Engineer: The target is a YbjN domain-containing protein from Stakelama, possibly a single domain of it: MAKPSSSWARVAGRNITADPIVIANIVRGEGYKVQAGKQQDGAPFLQSDMQGLPFTIFMNNCIAGKACRTIQFYAGFSVSTPRSLELINRWNQTKRFAKAYIDDQDDPRLEMDLNLADGGIARDNFIADFQLWVRLLAQFRDHIGWNSESDGHSGSDNSD

The starting antibody Fv, numbered sequentially along each chain, is: VH: QVQLVQSGAEVKKPGSSVKVSCKTSGGTFSNVVFNWVRQAPGQGPEWMGRVRADDGGTNYAQKFQGRITITADKSTSTAYMELSSLTSEDTAIYYCARLDLGDPPLSTEYWGQGTLVTVSS VL: QSVLTQPPSASGTPGQRVTISCSGSSSDDIVYSFNWYQHLPGTAPKLLMSSLNYRASGVPARFSGSKSGTSASLAISGLRSEDEADYYCASVEFDSDEWVFGGGTKLTVL

Modelled complex:
């Protein structure tokens, strides 16, 4: 068990905040390809995929597009057949950490937020949360029965 | 229902300033950004800058830096754009566009009707 | 000069499918969030497609988009005479945080 009074407090400089460059490097270090972009208000985002399932990491609660305090892992799914609210509610009843909903175009969405304000979180904590996101994303695809051949594109990309 | 109503058309002399207002009704005046976009005759839209209503933070296009000021007033639910040192090249329709910062990608965008500013040569 | 390049014109006949391209600077590390606007003279631009593959409320399903990195395409299937308009892509440029528009495409319905 780590000494709580001295070791973890003094490694605060290794804590992870909502810095897109730092987060991109960590996610790349986990073996993922990452591209960076900007939203309409200048807020940064990162785009990646897990074995063909696209996902986005939004930097939120920013001051002038910088000094962001939170992040959100996000994935959207384009479906050919609407999924029921009961199916989505079952996910929320039985799964922790990532919330699901149906958007205005009847497409399922999965989101997981991290509060990185006020000193951030330890690097190993961030990596564990990222790995949790990836696992939940795969589980959600299976939960909603999404199939790339019959349903079309997933993630946050535009597609026809 | 969110509506954006801009101030009326203006005719200005070169060297003067113009201040266009954009009053919003409906929705909240928090978690929103106001963008200002103009379109001169025969040209495409041109972004001028933005203001975040919550903290007044701005970002200006480099082209307008030094002669543009964009503000938001929570008490009147109104955004403003002021452009100084006008020339005939500033003759355009000026639009405000409101971006409600909901959960991405669900942000919603609203546009004002436009304000014609004519700068006499 | 515009950072986003569009063809200056496009045309089609009623019922056809037309695509309008939009190209930004290439990069392996940058992705653009594209908006598409329809613009009729005397009116405000109308949002057709939002930056994250979202068709705006009230926009017919025959309008669709695709994107890859720093490029995007707007497709209009089942072309109708009322689709005759100017079409603009827009994105936020990564380094400057500026909202930039393409030069526009005038669509003519023959």
């Amino acid at each position: 068990m780590a000494k709580p009074s001295s070791s973890w407090a003094r490694v605060a400089g290794r804590n992870i905040t909502a810095d897109p460059i730092v987060i991109a490097n960590i996610v790349r270090g986990e073996g993922y390809k990452v591209q960076a972009g900007k939203q309409q208000d200048g807020a940064p985002f990162l785009q990646s995929d897990m074995q063909g399932l696209p996902f986005t990491i939004f930097m939120n609660n920013c001051i002038a597009g910088k000094a962001c305090r939170t992040i959100q892992f996000y994935a959207g799914f384009s479906v050919s057949t609407p999924r029921s609210l009961e199916l989505i509610n079952r996910w929320n009843q039985t799964k922790r950490f990532a919330k699901a909903y149906i958007d205005d175009q009847d497409d399922p969405r999965l989101e997981m937020d991290l509060n990185l304000a006020d000193g951030g979180i330890a690097r190993d904590n961030f990596i564990a949360d990222f790995q949790l996101w990836v696992r939940l994303l795969a589980q959600f695809r299976d939960h909603i029965g999404w199939n790339s051949e019959s349903d079309g594109h997933s993630g946050s990309d535009n597609s026809d | 229902q969110v509506q954006l109503v801009q101030s009326g058309a203006e005719v200005k002399k070169p060297g003067s300033s113009v201040k266009v207002s954009c009053k919003t009704s409906g929705g909240t005046f928090s978690n929103v950004v106001f963008n200002w976009v103009r379109q001169a005759p025969g040209q495409g839209p041109e972004w001028m800058g933005r203001v975040r209503a919550d903290d007044g933070g701005t970002n200006y296009a480099q082209k307008f830096q030094g002669r543009i000021t964009i503000t938001a007033d929570k008490s009147t639910s109104t955004a403003y754009m002021e452009l100084s040192s006008l020339t005939s090249e500033d003759t355009a329709i000026y639009y405000c566009a409101r971006l409600d910062l909901g959960d991405p990608p669900l942000s919603t965008e609203y546009w004002g009707q436009g304000t014609l500013v004519t700068v006499s040569s | 000069q515009s950072v986003l390049t569009q063809p200056p014109s496009a045309s089609g006949t009623p019922g056809q499918r037309v695509t309008i391209s939009c190209s930004g600077s290439s990069s392996d590390d940058i992705v653009y969030s594209f908006n598409w606007y329809q613009h009729l003279p005397g009116t405000a631009p109308k949002l057709l497609m939002s930056s994250l593959n979202y068709r705006a409320s009230g926009v017919p399903a025959r309008f669709s988009g695709s994107k890859s990195g720093t490029s995007a395409s707007l497709a209009i299937s089942g072309l109708r005479s009322e689709d005759e308009a100017d079409y603009y892509c827009a994105s936020v440029e990564f380094d400057s945080d500026e909202w930039v528009f393409g030069g526009g495409t005038k669509l003519t319905v023959l």

Analyst: The structures and every effect on binding come from computation, with no laboratory measurement behind them.

Engineer: What does light L52F do?

Analyst: It is predicted to improve binding. In CDR-L2, leucine lies against target Phe58 and Ser156, whereas phenylalanine lies against Phe45 and Phe58. Meeting two aromatic rings plausibly suits it, although heavy Glu109 loses its hydrogen bond to target Gln40. This mutant becomes the incumbent.

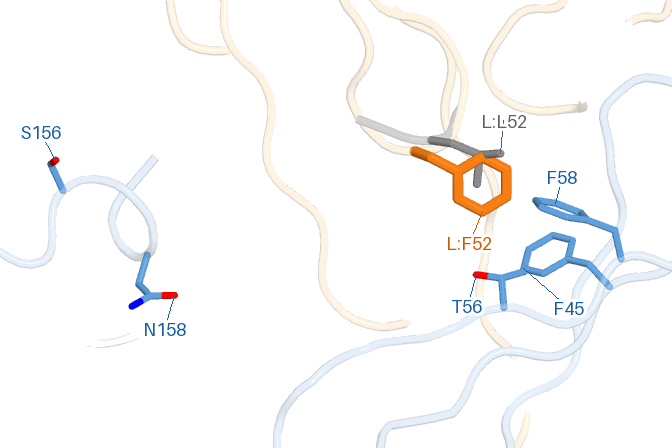
Light L52F near target Phe45, Phe58 and Ser156, with the old side chain gray, the new one orange and target residues blue. Dashes in these pictures mark polar contacts in a single prediction; only those that persist from model to model count as bonds in the text.

Engineer: How about heavy R52I/D103K with light I30V?

Analyst: Affinity is expected to stay about level, so the incumbent remains. Heavy Asp103 in CDR-H3 hydrogen-bonds to target Gln72 but sits near the like-charged Glu111. Lysine forms a salt bridge with Glu111 and a hydrogen bond to Tyr101, yet approaches the positive target Lys99. Heavy Ile52 gives up arginine's bond to the target Asp41 backbone, and light residue 30 stays marginal. Gains and losses may cancel.

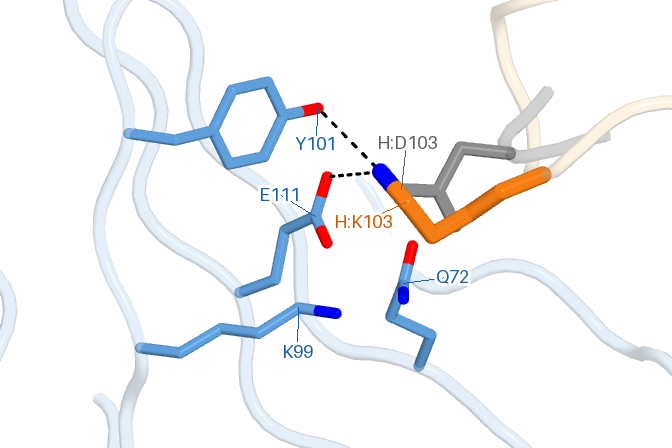
Heavy D103K with target Gln72, Lys99, Tyr101 and Glu111.

Engineer: And heavy V33L/L106Y with light D29V?

Analyst: These are expected neither to help nor to hurt, and are not kept. Heavy Leu33 makes fuller contact with target Asp41, and heavy Tyr106 hydrogen-bonds to target Tyr101 where leucine rested against it. Light residue 29 in CDR-L1 still pairs with target Ala36 backbone to backbone, a bond that needs no particular side chain.

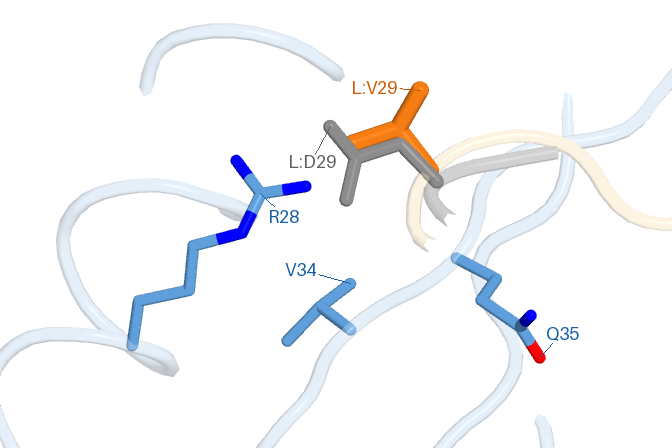
Light D29V beside target Arg28, Val34 and Gln35.

Engineer: What happens with light W99R?

Analyst: That edit is expected to enhance affinity. The CDR-L3 tryptophan only grazes target Gln40 in the incumbent, while arginine hydrogen-bonds to it. Light Ser33 also gains bonds to Gln40, though light Asn35 loses its own. A flexible hydrogen-bond donor seems to suit this glutamine better than a bulky ring. This is the new incumbent.

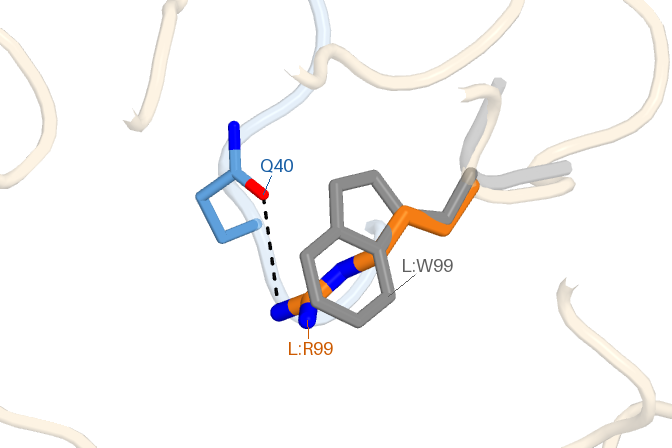
Light W99R next to target Gln40.

Engineer: What about heavy V33P with light S27L/Y54F?

Analyst: The combination is predicted to impair binding and is dropped. Light Tyr54 in CDR-L2 rests against target Asp103 and Arg109, while phenylalanine only brushes Tyr74, Tyr101 and Gln105. Heavy Pro33 and light Leu27 lose their predecessors' faint contacts with target Asp41 and Gln35, respectively. The missing hydroxyl may matter among charged neighbors, but no edit is isolated.

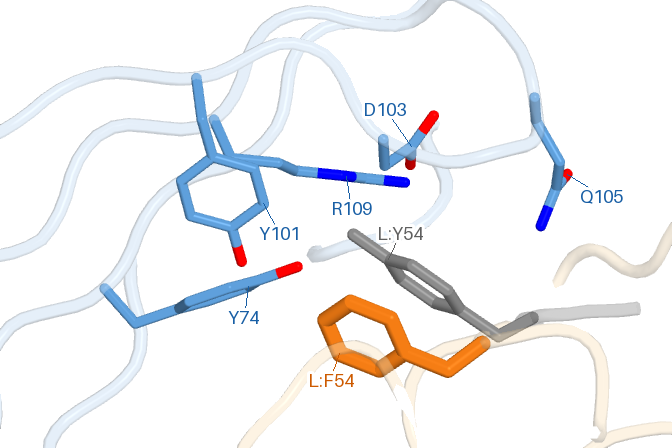
Light Y54F among target Tyr74, Tyr101, Asp103, Gln105 and Arg109.

Engineer: How does heavy R50E fare?

Analyst: It is expected to hurt, so arginine stays. Heavy Arg50 in CDR-H2 lies against target Asp41, and glutamate finds no lasting contact. Putting a negative charge near that aspartate is a likely cause.

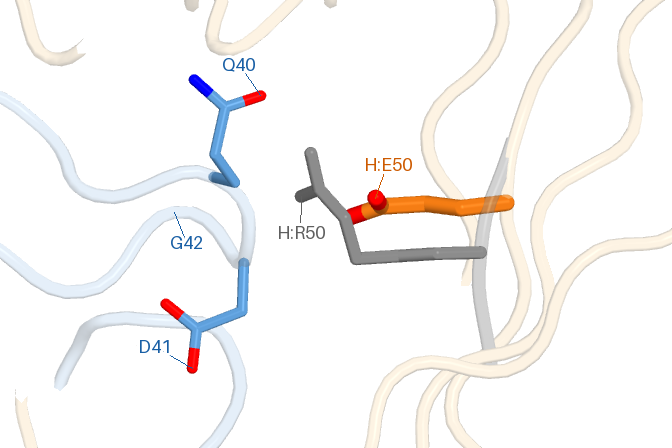
Heavy R50E near target Gln40, Asp41 and Gly42.

Engineer: And heavy R52S with light I30Y/Y54M?

Analyst: Together they are expected to reduce affinity, and the incumbent stands. Heavy Arg52 bonds to the target Asp41 backbone and touches Ala64, while the short serine holds neither. Light Met54 only skims target Asp103 and Arg109, where tyrosine sat firmly. Light Tyr30 settles against target Ala36, but light Ser33 loses bonds to Lys38 and Gln40. The blame cannot be assigned to one edit.

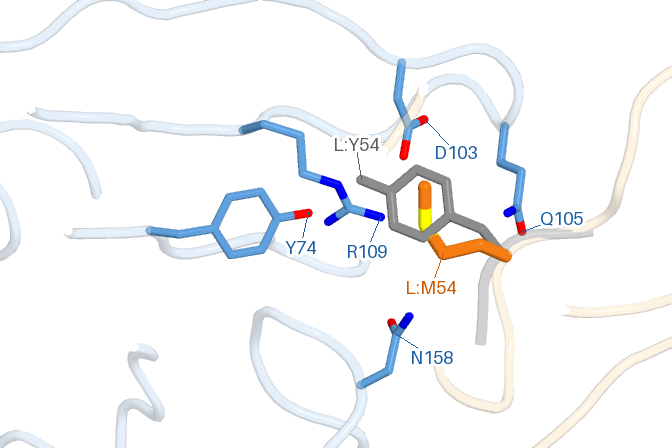
Light Y54M with target Tyr74, Asp103, Gln105, Arg109 and Asn158.

Engineer: What does heavy L101P do?

Analyst: It is predicted to impair binding, and leucine is retained. This CDR-H3 leucine sits against target Asp41, and proline loses that contact. Heavy Arg50 also leaves Asp41, and light Ser33 loses a bond to target Gln40. Proline's shorter reach and constrained backbone may disturb the fit around both residues.

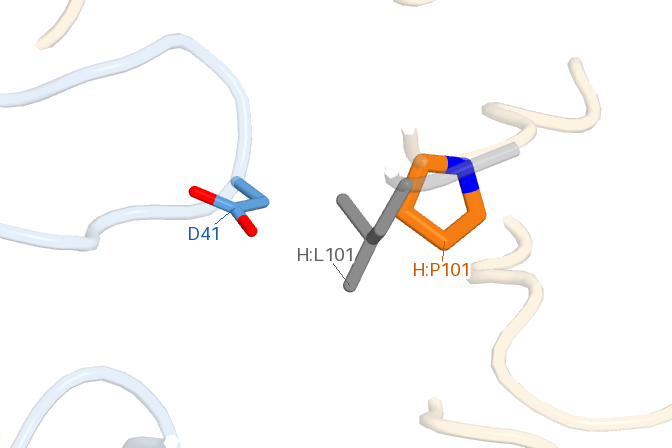
Heavy L101P beside target Asp41.

Engineer: What about heavy R52Y?

Analyst: Little change in binding is predicted, so it is not adopted. Tyrosine reproduces arginine's bond to the target Asp41 backbone and its contact with Ala64, suggesting that a positive charge is dispensable here. Light Asp97 gains a salt bridge with target Lys66, while heavy Arg50 loses touch with Asp41.

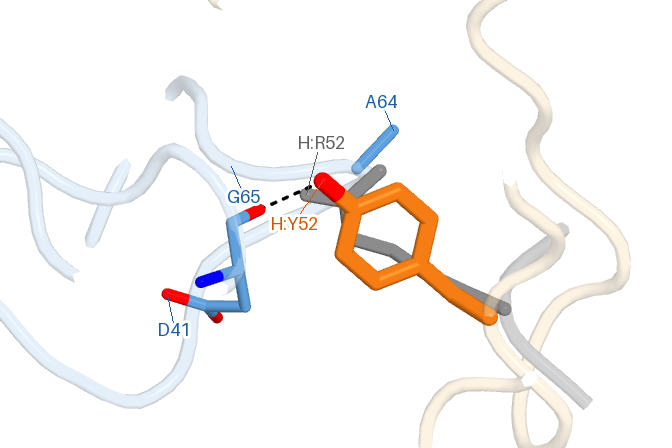
Heavy R52Y with target Asp41, Ala64 and Gly65.

Engineer: How about heavy P105K with light S27D/F52I?

Analyst: This mutant is expected to hurt and is set aside. Heavy Pro105 in CDR-H3 covers target Phe58 and Tyr74, whereas lysine keeps only Tyr74. Light Ile52 loses phenylalanine's contacts with target Phe45 and Phe58, and heavy Pro104 comes off Phe58 too. Light residue 27 remains peripheral. Uncovering that aromatic patch is a plausible cost.

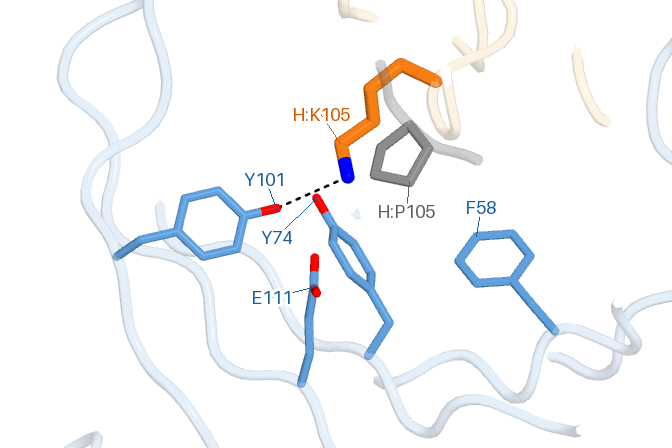
Heavy P105K near target Phe58, Tyr74, Tyr101 and Glu111.

Engineer: And heavy R50P with light D29L/F52L?

Analyst: A large reduction in affinity is expected, so none is carried forward. Heavy Pro50 loses arginine's contact with target Asp41. Light Leu29 preserves the backbone pairing with target Ala36, and light Leu52 keeps Phe58 but loses Phe45. These modest contact changes do not explain so large a drop. Proline might distort the start of CDR-H2, though its effect is not isolated.

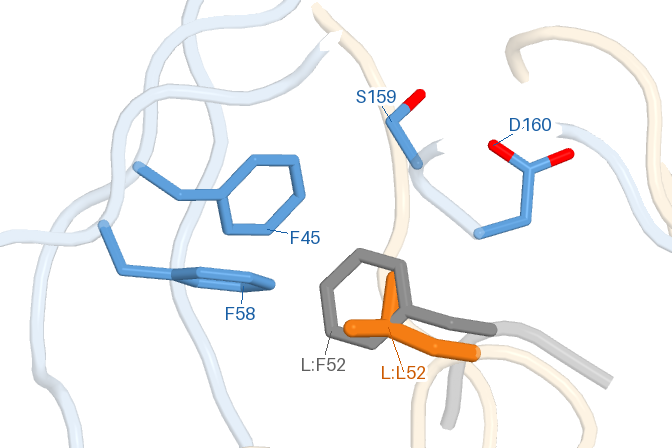
Light F52L with target Phe45, Phe58, Ser159 and Asp160.

Engineer: What happens with heavy D103N and light F52L/Y54R?

Analyst: They are predicted to improve binding, giving a new incumbent. Heavy Asp103 sat near the like-charged target Glu111, and neutral asparagine hydrogen-bonds to Gln72, Tyr101 and Glu111. Light Leu52 contacts target Phe58 and Tyr74 in place of Phe45 and Phe58. Light Arg54 trades tyrosine's contacts for a glancing approach to target Asp103, Asp104 and Gln105, where its charge may be welcome. Relieving repulsion at Glu111 is an appealing explanation, but the credit belongs to the set.

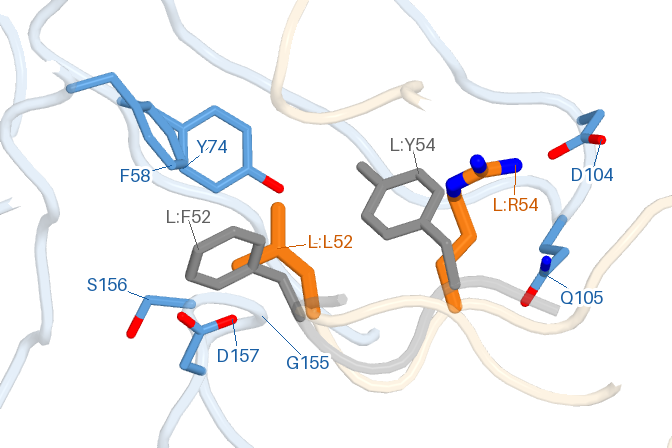
Light F52L/Y54R near target Phe58, Tyr74, Asp104, Gln105 and Asp157.

Engineer: What does light L52N do?

Analyst: Binding is predicted to be about the same, so leucine stays. Asparagine leaves target Phe58 and Tyr74 and bonds to the Asp157 backbone. Light Arg55 gains a bond to target Gln105, while light Ser33 loses bonds to Lys38 and Gln40. Polar contacts can apparently substitute for hydrophobic ones at position 52 in this setting.

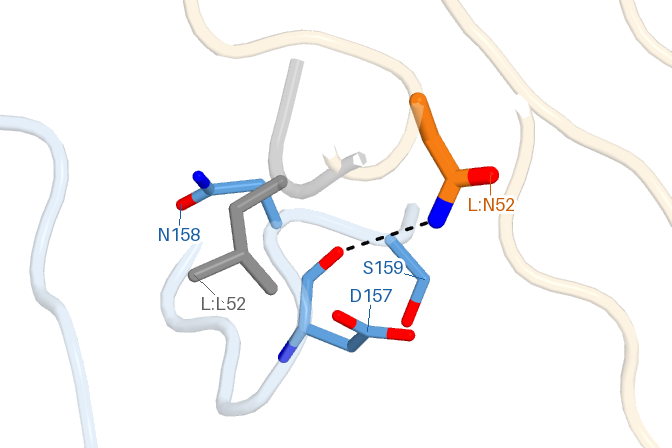
Light L52N near target Asp157, Asn158 and Ser159, with the old binder laid onto the new pose.

Engineer: How about light S51N/N53L/E93D?

Analyst: No real shift in affinity is expected, and the incumbent holds. In CDR-L2, Asn51 meets target Gln40 more fully than serine did, and Leu53 exchanges a hydrogen bond to Ser159 for contact with Asp157. In CDR-L3, residue 93 hardly reaches target Lys38 with either acid.

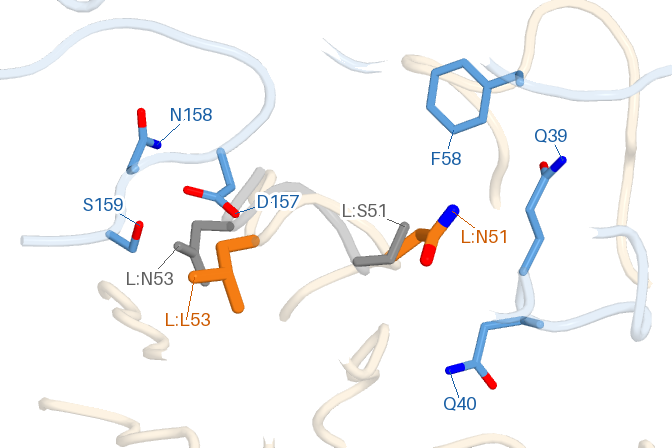
Light S51N/N53L with target Gln40, Phe58, Asp157 and Ser159.

Engineer: And light N53L alone?

Analyst: It is expected to make little difference and is not kept. Leucine again leans on target Asp157 instead of bonding to Ser159, which suggests that this bond is replaceable.

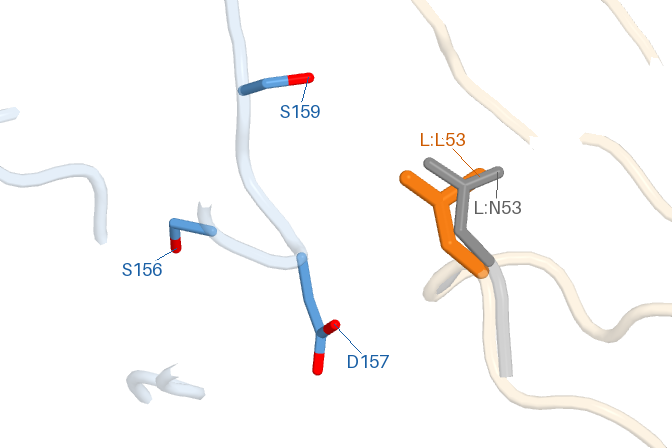
Light N53L beside target Ser156, Asp157 and Ser159.

Engineer: Which design is best overall?

Analyst: The incumbent carrying heavy D103N and light Y54R/W99R, with light residue 52 back at leucine. It is predicted to improve binding greatly over the start, and its interface is modelled with confidence: VH: QVQLVQSGAEVKKPGSSVKVSCKTSGGTFSNVVFNWVRQAPGQGPEWMGRVRADDGGTNYAQKFQGRITITADKSTSTAYMELSSLTSEDTAIYYCARLDLGNPPLSTEYWGQGTLVTVSS VL: QSVLTQPPSASGTPGQRVTISCSGSSSDDIVYSFNWYQHLPGTAPKLLMSSLNRRASGVPARFSGSKSGTSASLAISGLRSEDEADYYCASVEFDSDERVFGGGTKLTVL

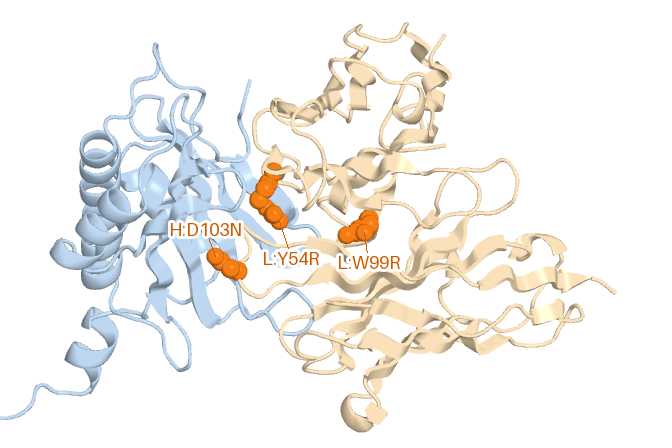
The whole final complex, with the target pale blue, the binder pale orange and side chains that differ from the start as orange spheres.

Engineer: What does this target want from a binder?

Analyst: The predictions favor surrounding target Gln40 and Asp41. Gln40 takes hydrogen bonds from light Arg99 and Ser33. Asp41 is met by heavy Arg50, the leucines at heavy 99 and 101, and a long donor, arginine or tyrosine, at heavy 52.

Along the target strand from Gln35 to Lys38, the models keep backbone bonds from light Asp28, Asp29, Val31 and Phe94, with light Asp97 pairing with Lys38. Target Phe58 and Tyr74 are covered by nonpolar side chains: heavy Pro104 and Pro105, and light Leu52, though that position also tolerates asparagine. The best design offers a neutral amide at heavy 103 to target Gln72, Tyr101 and Glu111, and arginine at light 54 near target Asp103 and Asp104, although these arrived together.

The predictions disfavor an acid at heavy 50 and proline at heavy 101. Less certainly, because the edits came in groups, they also disfavor proline at heavy 50, phenylalanine or methionine at light 54, and uncovering target Phe58.